A minibinder against a TIGR00725 family protein

The starting design is a helical minibinder of 64 residues that rests its second and third helices, and the loop between them, against a TIGR00725 family protein. All structures and binding outcomes here are computed predictions, not measurements.

Target sequence: MQVGVIGSGSCYDDVCEFAFRLGQLLAERGCVVINGGLGGVMEAVSRGVSSRGGVAIGIVPGKDRRDANPYCKYVIATNMGHARNMIIVHSSDVLVAVGGGYGTVSEMAIALKEGKRVVAYKPAVKLEGLIVVKTPEEAVSKALEGLE

Starting binder sequence: MSELEKEIEAFREEIEKTPGYEELKEDFEEFYGQVEDYLENGFDDEILRSIFDVFKELVEERLQ

Co-folded model of the target and the binder:
């Protein structure tokens, strides 16, 4: 199971805590976590995955794998900028969005357009089709429902 | 200039005249960055329309 996690390059308080715990739970379920490889939510979820010995894959927007946070076990450099988000969407069986602003909303919209299940914590815009959750445990339950 | 690009420019021009635009500058920069990156990587207008539509929703909610 490959789970995409999307969120802002910065995060605070409950959003960061959510991302970290989400990463732990996904790793415990044997999921491979795919994300944008940078900071904020991407780093927090990768740290959570790493803390449980799981696999986080960072898909970074630039040419240099060293741009990735230190918790991604594998890194793919794309030089696609924002368009690398399509790689995340296409490589994921399901996506979990954790907070975020416009960038996260646009990724959710693309994922829904591509027919993917999208689970969201504190989404900035309530898009039709989102599965909105309040806890990391609920997020994992809803994300994997009927897929494992 | 495509019809979608004309729509995007018209939207920016309208919002630039609105109180609260200063708080949206970073969102506009990110949006334009996305448009450029998708165009440079060969993605179609369907993707661009999708990101523009949600961008408009976000801007409208912010200005309330």
């Amino acid at each position: 199971m490959q789970v995409g996690v999307i969120g802002s390059g910065s995060c605070y308080d409950d959003v960061c805590e959510f991302a970290f715990r989400l990463g732990q739970l996904l790793a415990e379920r044997g999921c491979v976590v795919i994300n944008g490889g940078l900071g904020g939510v991407m780093e927090a979820v990768s740290r959570g995955v790493s803390s449980r010995g799981g696999v986080a894959i960072g898909i970074v927007p630039g040419k240099d794998r060293r741009d990735a946070n230190p918790y991604c076990k594998y890194v793919i450099a794309t030089n696609m900028g924002h368009a690398r988000n399509m790689i995340i969407v296409h490589s994921s069986d399901v996506l979990v969005a954790v907070g975020g602003g416009y960038g996260t909303v646009s990724e959710m919209a693309i994922a829904l357009k591509e027919g993917k299940r999208v689970v969201a914590y504190k989404p900035a815009v309530k898009l039709e089709g989102l599965i909105v959750v309040k806890t990391p445990e609920e997020a994992v339950s809803k994300a994997l429902e009927g897929l494992e | 200039m495509s019809e979608l690009e004309k729509e995007i420019e018209a939207f920016r021009e309208e919002i630039e005249k609105t109180p609260g635009y200063e708080e949206l500058k970073e969102d506009f920069e990110e949006f334009y960055g996305q448009v450029e990156d998708y165009l440079e990587n060969g993605f179609d207008d369907e993707i661009l329309r999708s990101i523009f539509d949600v961008f408009k929703e976000l801007v409208e909610e912010r200005l309330q």

The binder's Glu30, Phe31, Gln34, Phe55 and Leu58 gather around the target's Tyr102, which also forms a hydrogen bond with the backbone of binder Ile51. Further along, the binder's Asp37, Tyr38, Asn41 and Phe43 cover the target stretch from Met80 to Met86. The third helix lies against the target helix bearing Ser106, Ala109 and Ile110, and binder Glu46 forms a salt bridge with target Lys113. Throughout, residues numbered up to 64 are the binder's and higher numbers are the target's. Each mutant is made from, and compared with, the best design so far, called the incumbent.

Introduce threonine in place of Gln34 and alanine in place of Val54, and what you get is an improvement in predicted binding. Thr34 stays against His82 and Tyr102 but gives up the glutamine's hydrogen bonds to Tyr102 and Ser106. Val54 presses on Val105, Ser106, Ala109 and Leu127, whereas alanine only grazes that area. Smaller side chains may let the helices settle more comfortably, though neither replacement can be credited alone. Both carry forward in the new incumbent.

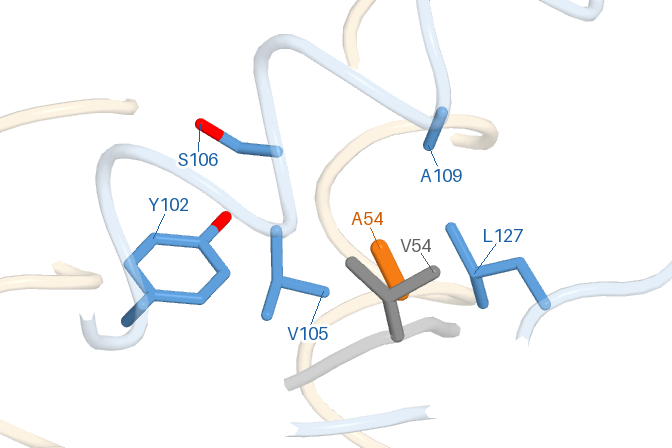
Alanine (orange) in place of Val54 (gray), with target residues Tyr102, Val105, Ser106, Ala109 and Leu127 in blue. Throughout, dashed lines are the polar contacts of just the one model drawn; the description keeps to bonds found in a majority of the models.

With valine in place of Phe31, the binder is predicted to hold the target far less firmly. The phenylalanine ring lies against Tyr102, and a short, branched valine probably cannot supply the same surface. The mutant cannot be placed reliably on the target, so its contacts are unknown. Phe31 stays.

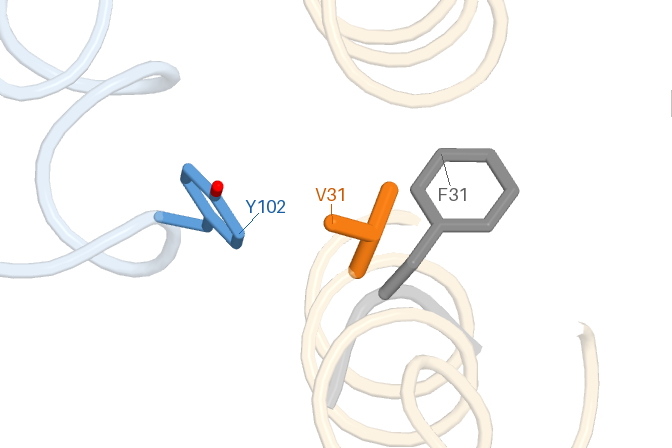
Valine in place of Phe31, beside target Tyr102.

Should phenylalanine be adopted in place of Tyr38, the target is expected to be held about equally tightly. Either ring touches Ala83, Met86 and Ile110, which suggests that this nonpolar patch has little use for the hydroxyl group. The incumbent keeps its tyrosine.

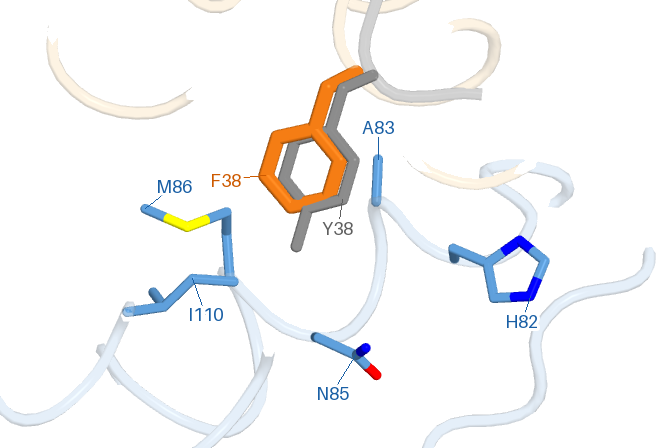
Phenylalanine in place of Tyr38, with target His82, Ala83, Asn85, Met86 and Ile110.

For the binder in complex with the target, tryptophan in place of Phe43 is a change predicted to reduce affinity. From the loop, phenylalanine meets Ala83 and Met86. Tryptophan keeps Met86 but trades Ala83 for His90, perhaps because its larger ring system cannot sit in the same spot. Phe43 is retained.

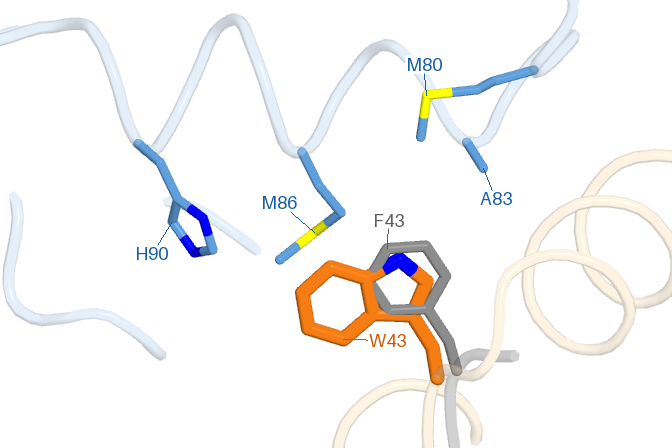
Tryptophan in place of Phe43, with target Met80, Ala83, Met86 and His90.

In the presence of isoleucine in place of Leu58, modelled binding appears greatly diminished. In the incumbent, this leucine near the end of the third helix touches Tyr102 and Val125. Isoleucine keeps both and adds Val105, while Ala54 also gains Val105 and Ile51 loses Ser106. These modest shifts do not explain so large a decline. The mutant is dropped.

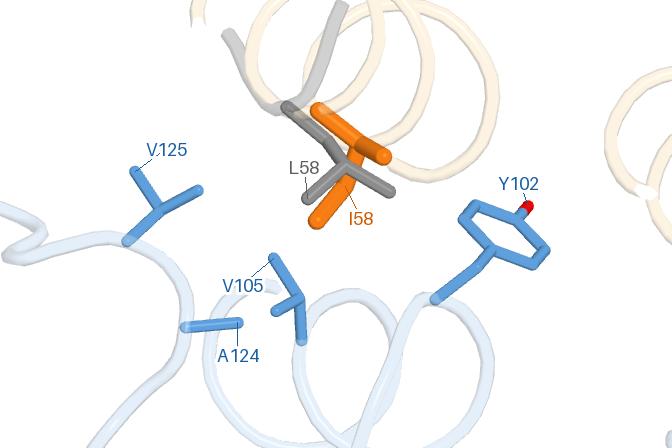
Isoleucine in place of Leu58, with target Tyr102, Val105, Ala124 and Val125.

Introduce methionine in place of both Phe43 and Phe55, and the result is a steep decline in predicted binding. Met43 keeps Met86 and exchanges Ala83 for Ile110, and Met55 still touches Tyr102. However, Tyr102 loses its contact with Thr34 and its hydrogen bond to the Ile51 backbone. New hydrogen bonds from Tyr38 to Asn85 and Ser106 evidently do not compensate. This mutant alone cannot divide the blame, and neither replacement is kept.

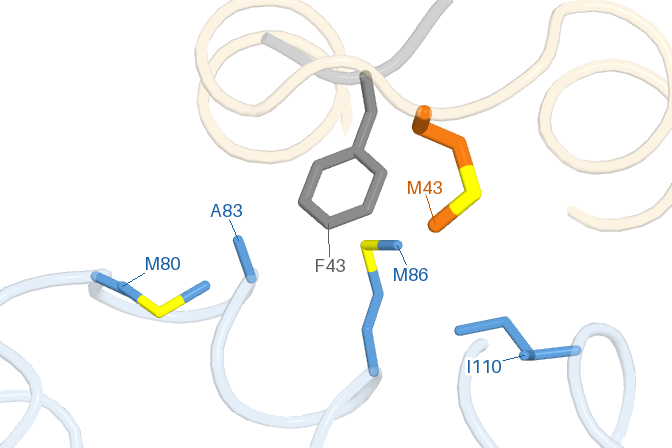
Methionine in place of Phe43, with target Met80, Ala83, Met86 and Ile110.

With leucine in place of Phe55 and phenylalanine in place of Leu58, the binder is computed to hold the target much less firmly. Both original residues touch Tyr102, and Leu58 also reaches Val125. The swap yields no trustworthy model of the complex. Since composition is unchanged, the placement of the ring and the aliphatic chain seems to matter. The incumbent stands.

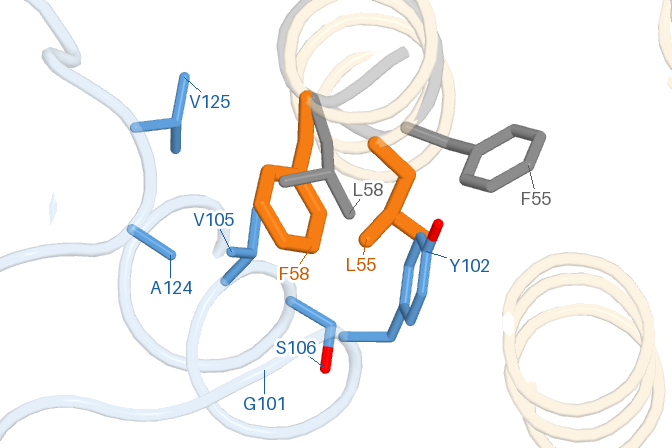
Leucine in place of Phe55 and phenylalanine in place of Leu58, with target Gly101, Tyr102, Val105, Ser106, Ala124 and Val125.

Should valine be adopted in place of Leu58, the predicted hold on the target stays about as tight. Valine keeps Tyr102 and touches Val105 instead of Val125. Elsewhere Ala54 gains Val105, Thr34 loses Tyr102 and Ile51 loses Ser106. Valine and isoleucine both branch next to the backbone, so that branching alone cannot account for the isoleucine result. Leu58 remains.

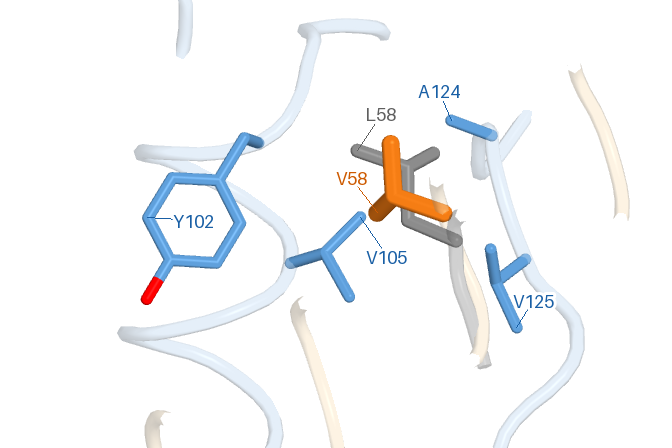
Valine in place of Leu58, with target Tyr102, Val105, Ala124 and Val125.

In the modelled complex, methionine in place of Phe55, now on its own, is a strongly affinity-reducing change. Methionine still reaches Tyr102, but that tyrosine again loses Thr34 and the hydrogen bond to the Ile51 backbone. Tyr38 leaves Met86 and bonds to Ser106, and Ala54 picks up Leu127. The rigid ring may maintain an arrangement around Tyr102 that a flexible chain cannot, which could also account for the double methionine result. Phe55 stays.

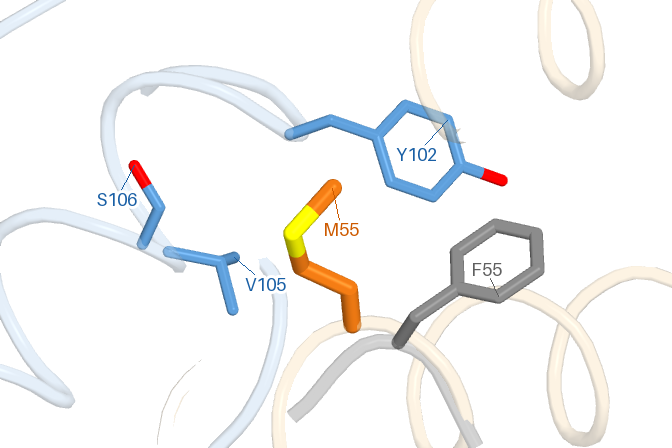
Methionine in place of Phe55, with target Tyr102, Val105 and Ser106.

In the presence of leucine in place of Ile51, predicted binding appears enhanced. The backbone hydrogen bond to Tyr102 persists, while the isoleucine's contacts with Ser106 and Ile110 disappear, so the contacts do not explain the gain. Leucine generally suits a helix better than isoleucine, which might help here in the third helix. This mutant becomes the incumbent.

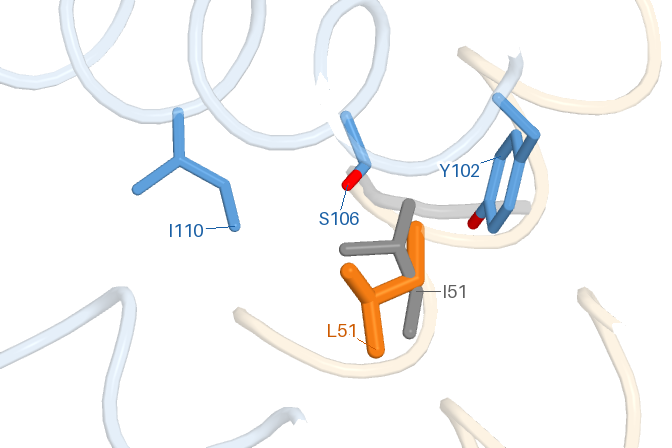
Leucine in place of Ile51, with target Tyr102, Ser106 and Ile110.

Introduce leucine in place of Glu57, and you get no real shift in computed binding. Either side chain only brushes Val125 and Leu127, so a nonpolar residue probably finds little to bury at this edge. A hydrogen bond that the incumbent makes from Glu30 to the Gly103 backbone is lost without evident cost. Glu57 is kept.

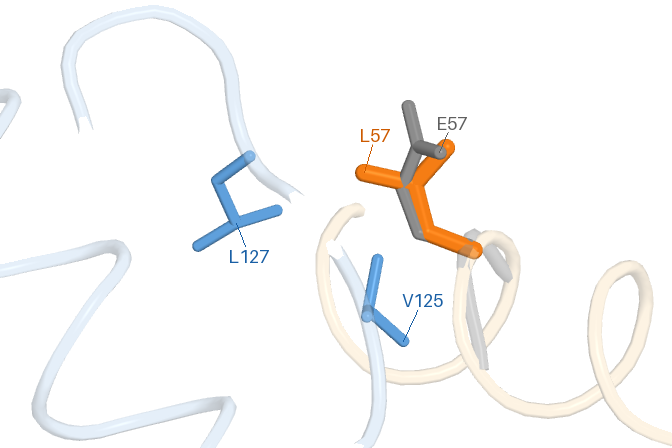
Leucine in place of Glu57, with target Val125 and Leu127.

With histidine in place of Leu58, the binder is predicted to hold the target far less firmly. Histidine stays on Tyr102 but meets Gly101 instead of Val125, while Thr34 loses Tyr102 and Tyr38 gains His82. A polar ring may be a poor match for this largely nonpolar spot, although isoleucine shows that being nonpolar is not sufficient. The incumbent is unchanged.

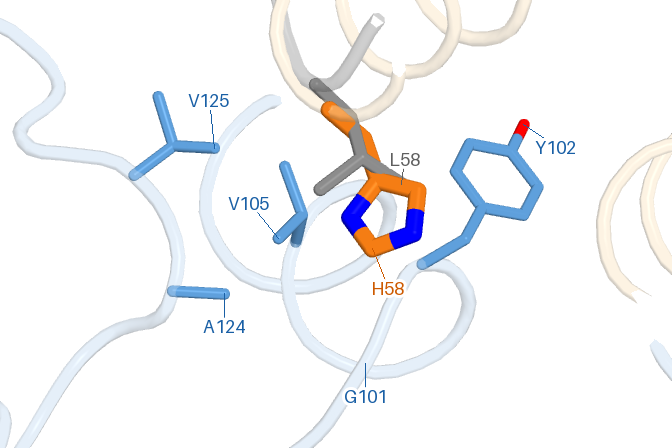
Histidine in place of Leu58, with target Gly101, Tyr102, Val105, Ala124 and Val125.

Should histidine in place of Phe31 and aspartate in place of Glu46 be adopted, the target is expected to be held much more weakly. The originals supply a ring against Tyr102 and the salt bridge to Lys113, and no dependable bound arrangement emerges for the mutant. The earlier valine result makes position 31 a likely cause, but the shorter acid may contribute. Neither replacement carries forward.

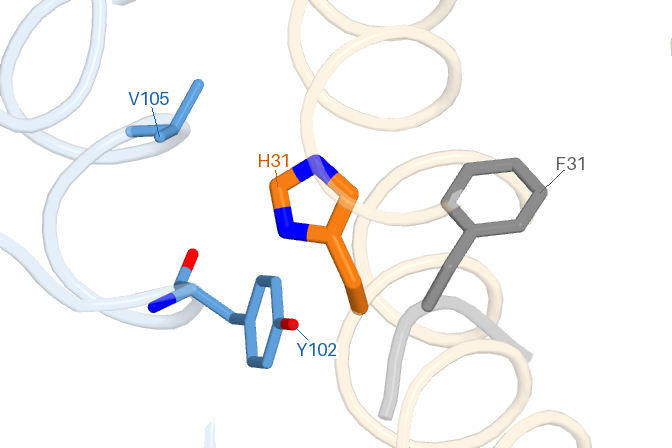
Histidine in place of Phe31, with target Tyr102 and Val105.

For the bound design, valine in place of Ser50 is a change predicted to enhance affinity. The serine, on the third helix, scarcely reaches Lys113. Valine fits against Ala109, Ile110 and Lys113, and Tyr38 gains contact with His82. Its methyl groups plausibly cover nonpolar surface that the small, polar serine leaves open. Val50 joins the incumbent.

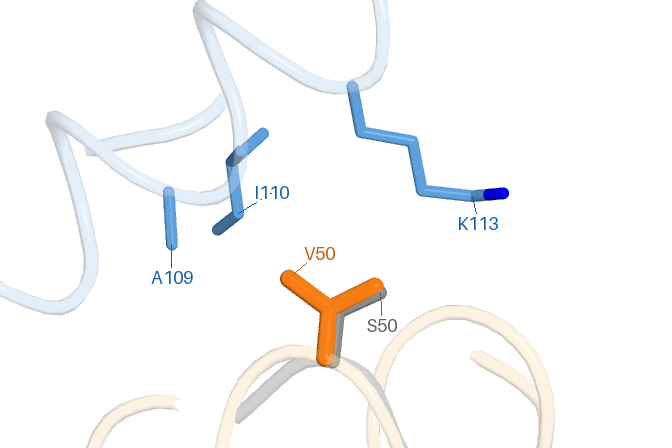
Valine in place of Ser50, with target Ala109, Ile110 and Lys113.

In the presence of glutamate in place of Asp27, modelled binding appears essentially unaffected. Neither acid makes lasting contact with the target from this second-helix position, and the charge is the same, so the extra length seems to offer nothing. Asp27 stays.

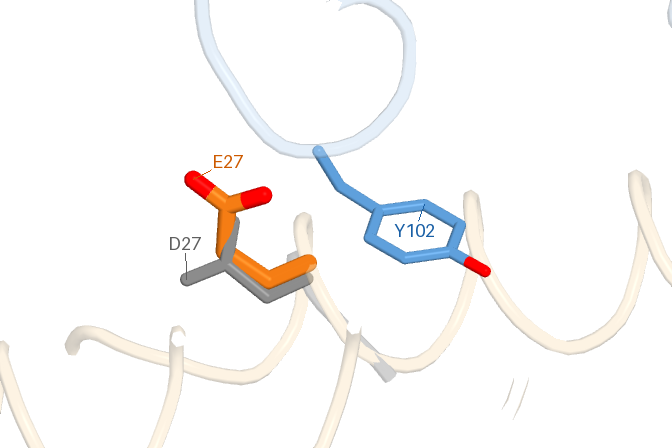
Glutamate in place of Asp27, with target Tyr102.

Introduce phenylalanine in place of Asn41, and what you get is a decline in predicted binding. In the incumbent, this asparagine at the end of the second helix touches Met80 and Ala83 and forms a hydrogen bond with the Met80 backbone. The ring cannot make that bond and retains only the contact with Met80. Tyr38 loses His82, while Asp27 now touches Tyr102 and bonds to its backbone. The mutant is set aside.

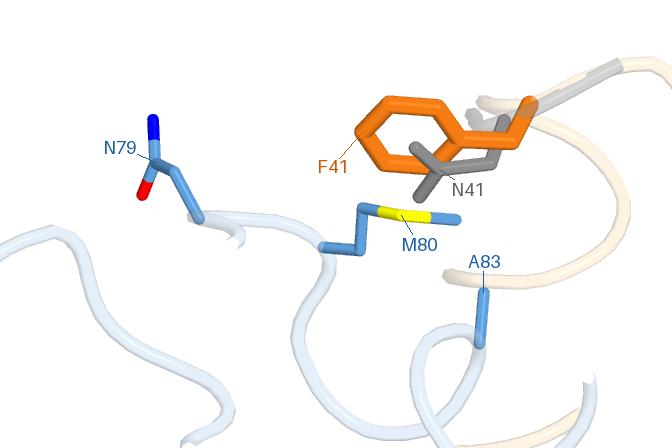
Phenylalanine in place of Asn41, with target Asn79, Met80 and Ala83.

With alanine in place of Glu57, the binder is computed to hold the target about as firmly. The glancing contact with Val125 remains, that with Leu127 goes, and Ala54 comes against Val105. Together with the leucine result, this suggests that side chain 57 contributes little. The incumbent keeps Glu57.

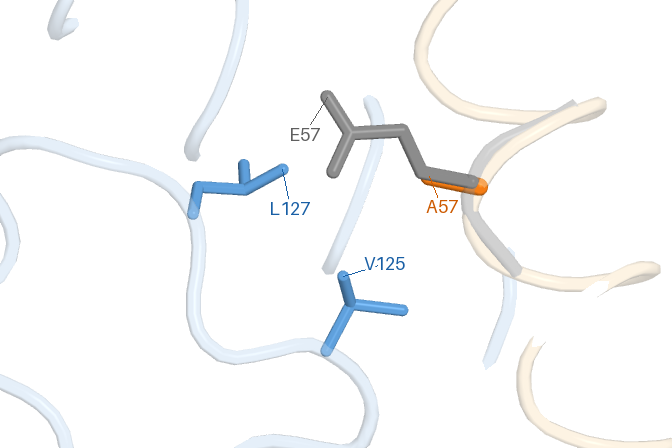
Alanine in place of Glu57, with target Val125 and Leu127.

Should methionine be adopted in place of Asn41, the target is predicted to be held more weakly. Methionine preserves the contacts with Met80 and Ala83 but not the hydrogen bond. As with phenylalanine, Tyr38 leaves His82 and Asp27 engages Tyr102. Both nonpolar replacements lose the bond to the Met80 backbone, which points to the asparagine's amide as the useful feature. Asn41 is retained.

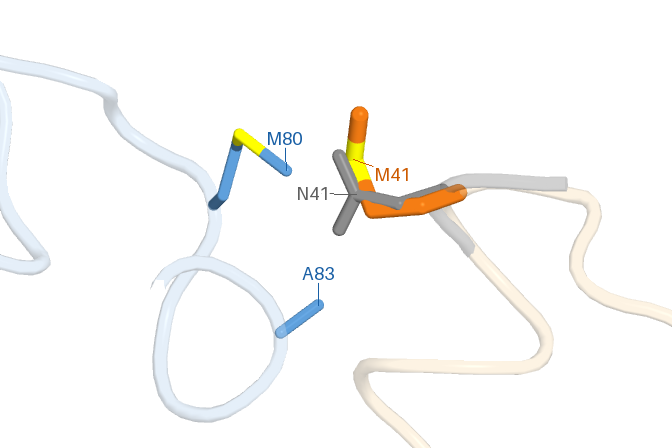
Methionine in place of Asn41, with target Met80 and Ala83.

For the binder in complex with the target, tyrosine in place of Glu30 together with methionine in place of Ala54 is predicted to reduce affinity sharply. Tyr30 keeps Tyr102 and adds His82 but loses the glutamate's hydrogen bond to the Gly103 backbone. Where alanine makes only light contact, Met54 presses on Val105, Ser106, Ala109 and Leu127. Ile47 gains Ile110, and Thr34 loses Tyr102. Bulk at position 54 may wedge the helices apart, but the effects of the two replacements cannot be separated. Neither is kept.

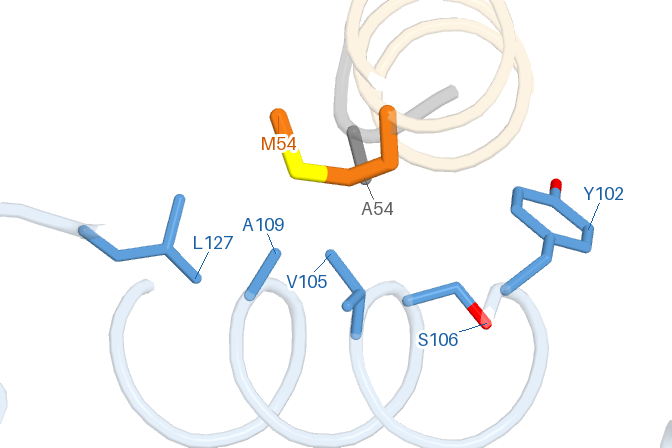
Methionine in place of Ala54, with target Tyr102, Val105, Ser106, Ala109 and Leu127.

The best design overall carries threonine in place of Gln34, valine in place of Ser50, leucine in place of Ile51 and alanine in place of Val54. Its predicted binding is far better than that of the starting design, and its interface is modelled with confidence.

Final binder sequence: MSELEKEIEAFREEIEKTPGYEELKEDFEEFYGTVEDYLENGFDDEILRVLFDAFKELVEERLQ

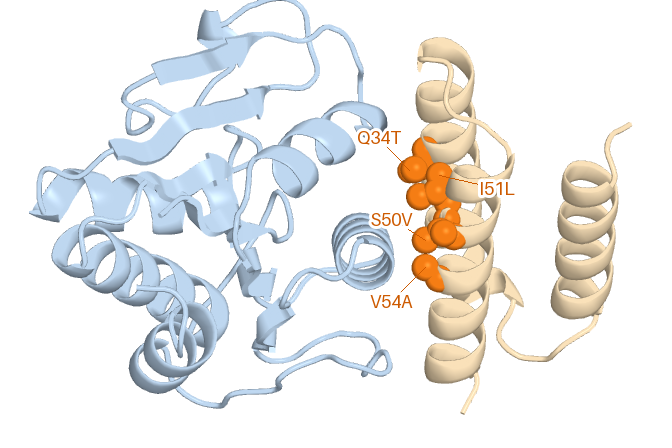
The whole final complex, with the target in pale blue, the binder in pale orange and the side chains that differ from the start as orange spheres.

The predictions favor a binder that surrounds the target's Tyr102, with phenylalanines at 31 and 55 and a hydrogen bond from the backbone at 51, where leucine is preferred to isoleucine. Position 58 accepts leucine or valine. Facing the same target helix, they favor a compact nonpolar residue such as valine at 50, along with Thr34 and Ala54, whose benefit is known only as a pair.

Along the target's Met80 to Met86, they favor tyrosine or phenylalanine at 38, a hydrogen-bonding asparagine at 41 and phenylalanine at 43. The best design also has polar links from Asp37 to His82, Glu46 to Lys113 and Glu30 to Gly103, though no mutant replaces any of these alone. Positions 27 and 57 tolerate the replacements tried.

The predictions argue against giving up the phenylalanine at 31 or 55, and against isoleucine or histidine at 58, tryptophan at 43, nonpolar residues at 41, and the combination of Tyr30 with Met54. Added contact is by itself a poor guide on this surface, where some favored replacements shed contacts and some disfavored ones gain them.